Shaping a nanobody against a bacterial ATPase

The target was a bacterial ATPase, possibly a single domain of it: MYDKVNWPERYDPMTSAIYALNDIDVKAPPEVVWKLLVDAENWSSYFPPEDQVKILGGELELALGTQYSRVTVGFPMSLRVTEHKPFNRLSWETFVDGDETGSSAYHGWVITPTDDGCHVLSEETQQGPFFLEELGRKNPGALYRYHQDWVERLARAAEAEAAPRPA

The starting nanobody, numbered sequentially along its chain, was: QVQLQESGGGLVQAGGSLRLSCAASGRTDSIVAFAWFRQTPGKEREFVAAIILDSGSTLYADSVKGRLTISRGNAKNTVSLQMNVLKPDDTAVYYCAALDIEDDYYDLYWGQGTQVTVSS

All structures and effects described here come from a prediction model and may not reflect real binding.

The first trial changed the nanobody's isoleucine 52 to serine and tyrosine 105 to glutamine. Ile52, in the CDR2 loop, had rested against target Phe75 and Glu134, and Tyr105, in CDR3, against target Arg145. Set against the parent, the best design so far, the variant was a weaker predicted binder. Both new residues made hydrogen bonds, but these apparently did not repay the lost nonpolar surface, including the contact with Phe75.

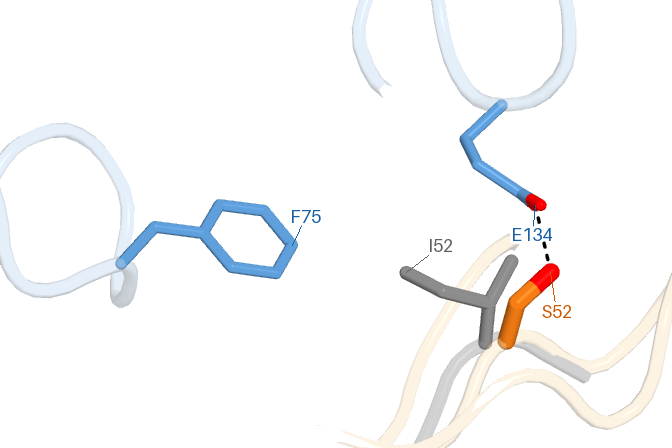
Isoleucine 52 to serine beside target Phe75 and Glu134, with the old side chain gray, the new one orange and target residues blue. Dashes in these pictures mark polar contacts in a single prediction; the text goes by what most predictions agree on, which may be fewer bonds.

Next came serine 55 to asparagine, at a CDR2 residue hydrogen-bonded to target Glu134. Predicted binding weakened. The longer side chain bonded to neighboring Glu133 instead, suggesting that serine's short reach suited this spot.

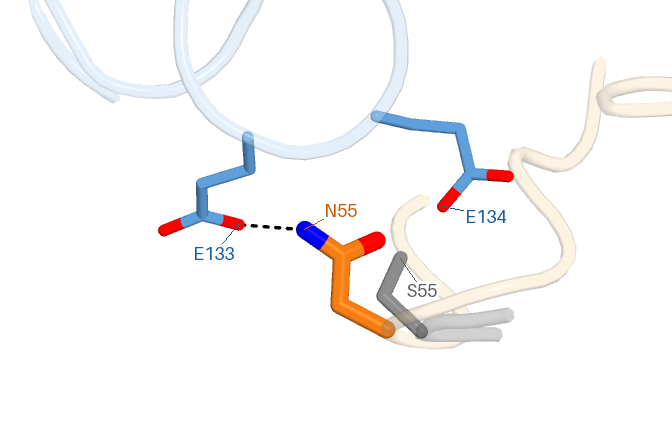
Serine 55 to asparagine, with target Glu133 and Glu134.

Tyrosine 106 to methionine altered a CDR3 residue lying against target Val73, Ala142 and Tyr146. The modelled association was on par with the parent, which was retained. Methionine kept the same partners, so this hydrophobic patch did not seem to require a ring.

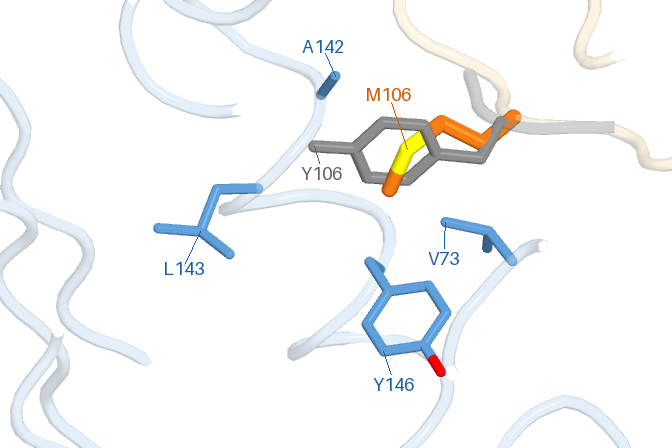
Tyrosine 106 to methionine, with target Val73, Ala142 and Tyr146.

Alanine 33 to valine was paired with leucine 99 to asparagine. Ala33, in CDR1, had grazed target Phe75, while Leu99, in CDR3, covered Val73 and Phe75. The predicted interaction lost much of its strength. Val33 pressed on Phe75, Asn99 kept only Val73, and the nanobody shifted. Either crowding or a polar amide on a greasy surface could have been responsible.

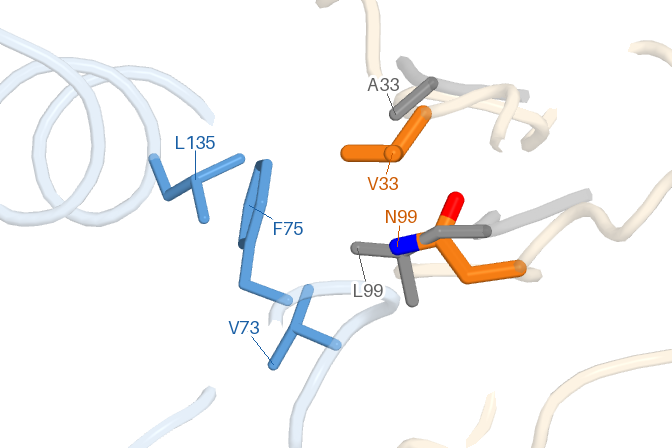
Leucine 99 to asparagine and alanine 33 to valine, near target Val73 and Phe75.

Valine 32 to phenylalanine, isoleucine 52 to phenylalanine and tyrosine 106 to tryptophan came together. Val32, in CDR1, had brushed target Leu135; Ile52 touched Phe75 and Glu134, and Tyr106 the Val73 patch. The set was expected to weaken the complex greatly. Phe32 and Phe52 both met target Phe75, and Trp106 kept its partners, but the nanobody's Leu59 and Leu99 lost contacts. The combined bulk may have been excessive.

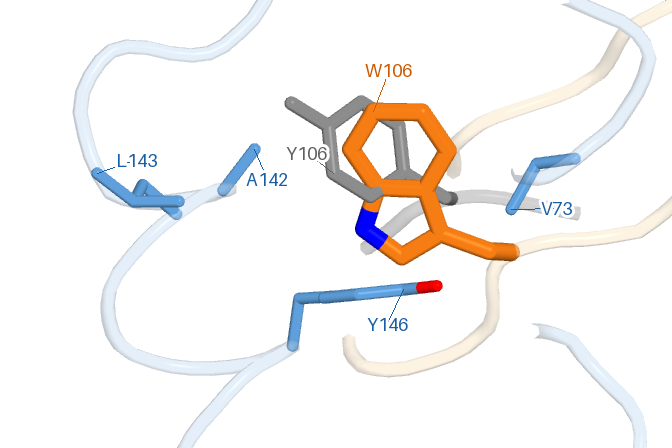
Tyrosine 106 to tryptophan, with target Val73, Ala142 and Tyr146.

The next trial combined alanine 33 to serine, leucine 59 to arginine and aspartate 104 to threonine. Ala33 sat near target Phe75, and Leu59, in CDR2, touched Phe75, Gly98 and Asp99. Asp104, in CDR3, nestled against target Asn139, Gly141 and Ala142, hydrogen-bonding to the Gly141 backbone. The variant was a far weaker predicted binder. It could not be placed reliably, so no contacts explained why.

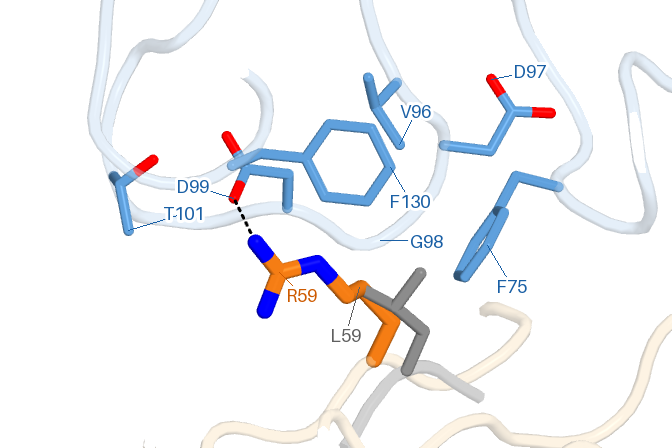
Leucine 59 to arginine, near target Phe75, Gly98 and Asp99.

Aspartate 103 to glutamine, aspartate 104 to arginine and tyrosine 105 to glutamine rewrote a CDR3 stretch facing target Asn139 through Arg145. Modelled binding weakened. Gln103 preserved a backbone bond to Arg145, and Gln105 bonded there too, but Arg104 lost the Gly141 bond. Trading acids for a positive charge near the target's arginine may also have hurt.

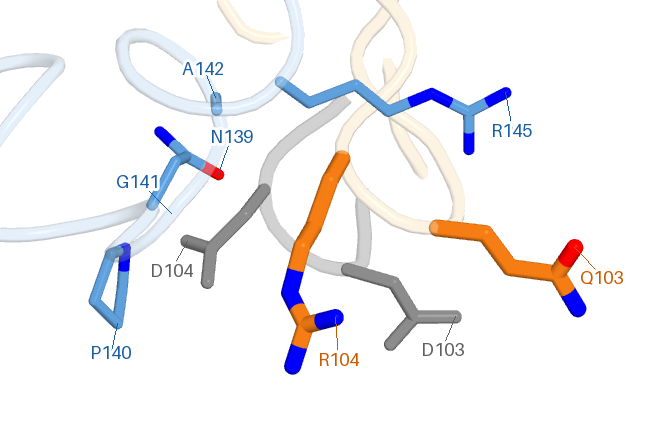
Aspartate 104 to arginine and aspartate 103 to glutamine, near target Gly141 and Arg145.

Leucine 59 to phenylalanine, aspartate 104 to glycine and tyrosine 105 to phenylalanine altered contacts with target Phe75, Gly141 and Arg145, respectively. The predicted association was strongly disfavored relative to the parent. Both rings found partners, but Gly104 hardly reached the target. Losing aspartate's grip was a plausible, though not isolated, cause.

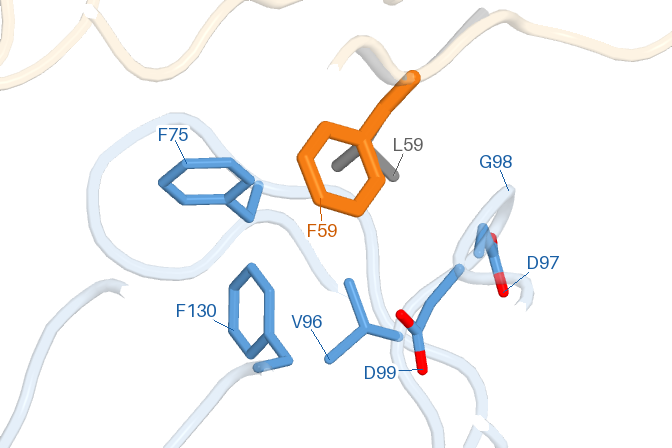
Leucine 59 to phenylalanine, with target Phe75, Asp99 and Phe130.

Another trial introduced leucine 99 to phenylalanine, aspartate 103 to leucine and leucine 108 to proline, all in CDR3. Both leucines had touched target Val73, and Asp103's backbone had bonded to Arg145. The computed interaction lost strength sharply. No trustworthy arrangement emerged to explain it, although proline can distort a loop.

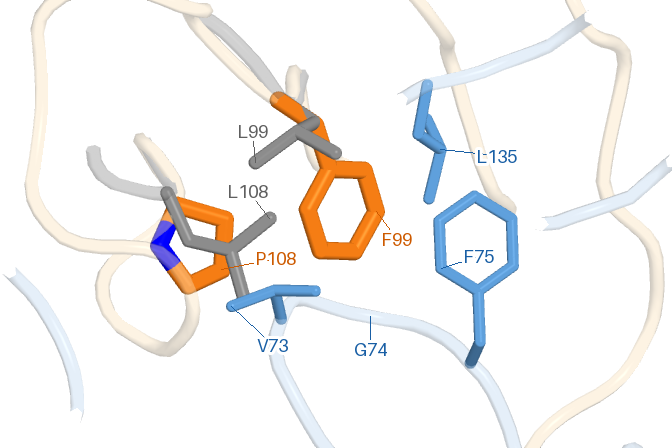
Leucine 99 to phenylalanine and leucine 108 to proline near target Val73, with the variant laid onto the parent's pose.

Leucine 59 to aspartate, leucine 99 to tryptophan and tyrosine 106 to valine replaced residues covering target Val73 and Phe75. They were expected to weaken the complex. The nanobody bound differently, with Trp99 on target Gly141 and Tyr144 and Val106 beside Ala17 and Ile18, suggesting that the original hydrophobic fit had been disrupted.

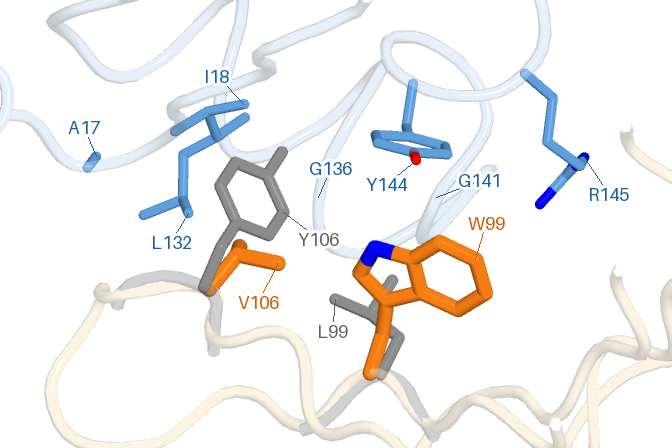
Tyrosine 106 to valine and leucine 99 to tryptophan near target Ala17, Ile18 and Tyr144, with the parent laid onto the new pose.

Serine 57 to arginine changed another CDR2 residue hydrogen-bonded to target Glu134. This variant was a stronger predicted binder and became the parent. Arg57 formed a salt bridge with Glu134 and lay against Thr101, while CDR3 gained backbone bonds to target Asn139. A long, positive side chain probably suited these acidic surroundings.

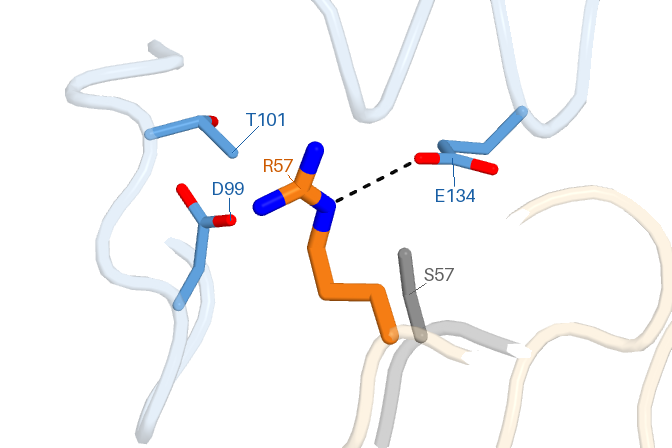
Serine 57 to arginine, with target Asp99, Thr101 and Glu134.

Alanine 33 to valine returned alongside isoleucine 101 to leucine. Ala33 bordered target Phe75, and Ile101, in CDR3, touched Leu135 and Asn139. Predicted binding was greatly weakened. Leu101 lost Leu135 and its backbone bond to Asn139. Val33 met Phe75 while the nanobody's Ala50 and Ile52 lost it, again hinting at crowding.

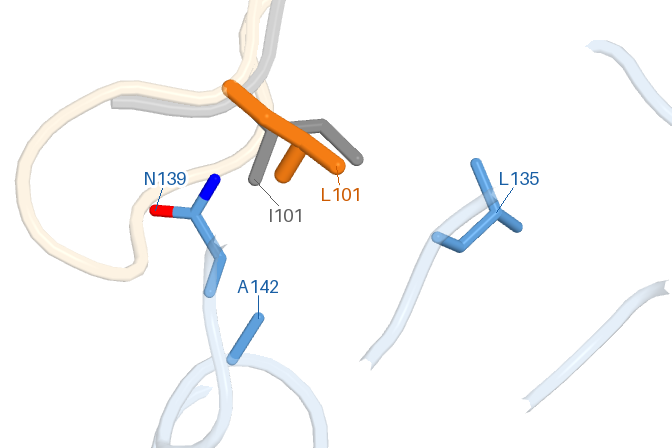
Isoleucine 101 to leucine, with target Leu135 and Asn139.

Alanine 33 to serine was then combined with aspartate 54 to glutamate. Ala33 skimmed target Phe75, and Asp54, in CDR2, formed a salt bridge with Arg137. The modelled association was favored over the parent, and both substitutions were carried forward. Each new residue kept its predecessor's partner, so the contacts did not explain the gain.

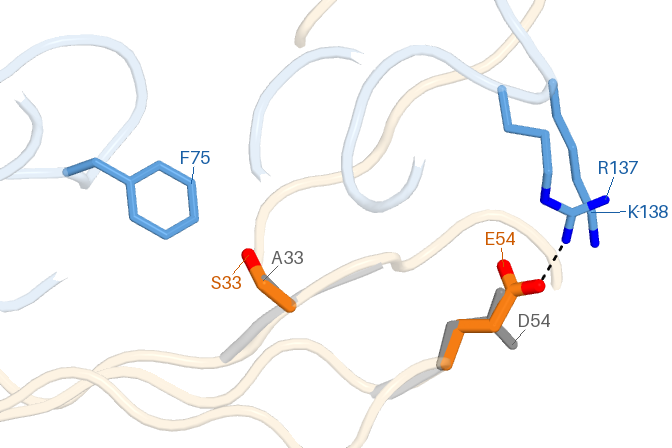
Aspartate 54 to glutamate and alanine 33 to serine, with target Phe75, Arg137 and Lys138.

Isoleucine 52 to tryptophan and aspartate 104 to glutamate enlarged residues facing target Phe75 and Gly141, respectively. The predicted interaction lost considerable strength. Trp52 reached target Phe130 and Glu104 kept the Gly141 bond, but CDR3's backbone bonds to Asn139 disappeared. Either larger residue might have nudged the loop away.

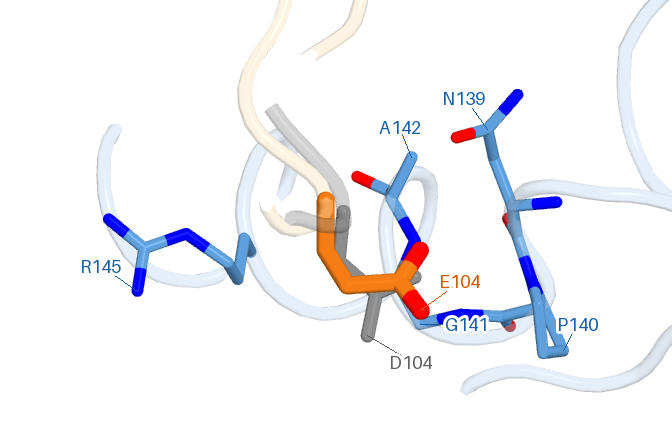
Aspartate 104 to glutamate, with target Asn139, Gly141 and Ala142.

Leucine 99 to glutamine, made alone, replaced a residue resting on target Val73. It was expected to weaken the complex severely. Gln99 made only glancing contact, and the nanobody's Ser55 and Arg57 both released target Glu134. Leucine's hydrophobic fit apparently helped seat the neighboring loop as well.

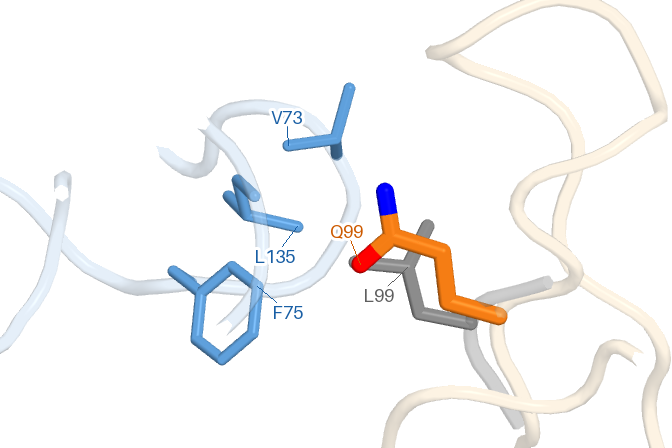
Leucine 99 to glutamine, with target Val73, Phe75 and Leu135.

Isoleucine 52 to valine, aspartate 104 to tyrosine and leucine 108 to tyrosine changed residues touching target Phe75, Gly141 and Val73, respectively. The variant was a much weaker predicted binder. Each substitution gave up that partner, and framework contacts loosened too, suggesting a poor fit across the interface.

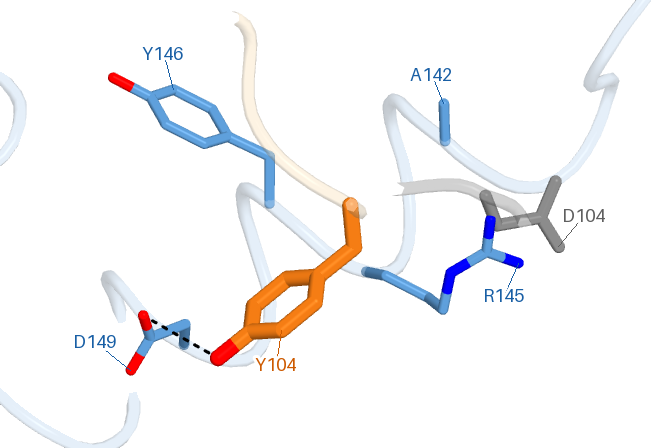
Aspartate 104 to tyrosine near target Ala142 and Arg145, with the parent laid onto the new pose.

Valine 32 to asparagine, phenylalanine 34 to methionine and isoleucine 52 to phenylalanine followed. Val32 lay near target Leu135, Phe34 in CDR1 had no lasting target contact, and Ile52 touched Phe75 and Glu134. Predicted binding improved, and all three were kept. Asn32 bonded to the target's Glu134 backbone, Phe52 added Phe130, and Met34 stayed clear. Phe52 had earlier fared badly alongside Phe32 and Trp106, so its value may depend on its neighbors.

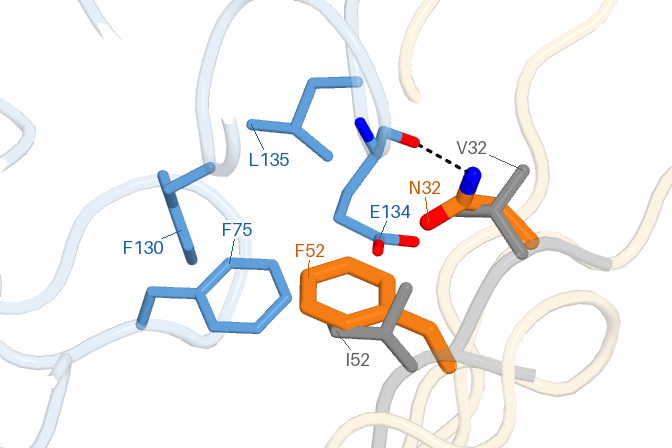
Isoleucine 52 to phenylalanine and valine 32 to asparagine, with target Phe75, Phe130 and Glu134.

The best design carried Asn32, Ser33, Met34, Phe52, Glu54 and Arg57, and was predicted, with a confidently modelled interface, to bind far better than the start: QVQLQESGGGLVQAGGSLRLSCAASGRTDSINSMAWFRQTPGKEREFVAAIFLESGRTLYADSVKGRLTISRGNAKNTVSLQMNVLKPDDTAVYYCAALDIEDDYYDLYWGQGTQVTVSS

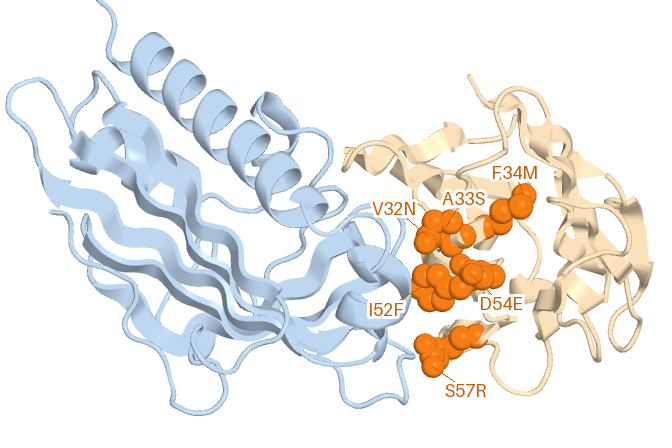
The final complex, with the target pale blue, the nanobody pale orange and side chains differing from the start as orange spheres.

For this target, the predictions favor well-fitted hydrophobic cover over Val73, Phe75 and Phe130, supplied by the nanobody's Phe52, Leu59, Leu99, Leu108 and tyrosine or methionine at 106. They also favor complementary polar groups: Arg57 and short Ser55 facing the target's Glu133 and Glu134, and an acid at 54 near its Arg137 and Lys138. In CDR3, they favor keeping Ile101, Asp103, Asp104 and Tyr105 along target Asn139 to Arg145. The framework's Phe37, Glu44, Arg45, Phe47 and Lys65 also made contacts but were never varied.

The clearest things to avoid are a polar amide at 99 and asparagine at 55, each disfavored on its own. Valine at 33, replacements for Asp104 and several bulky additions at once also fared poorly in the predictions, though only in combinations, which leaves the individual blame uncertain.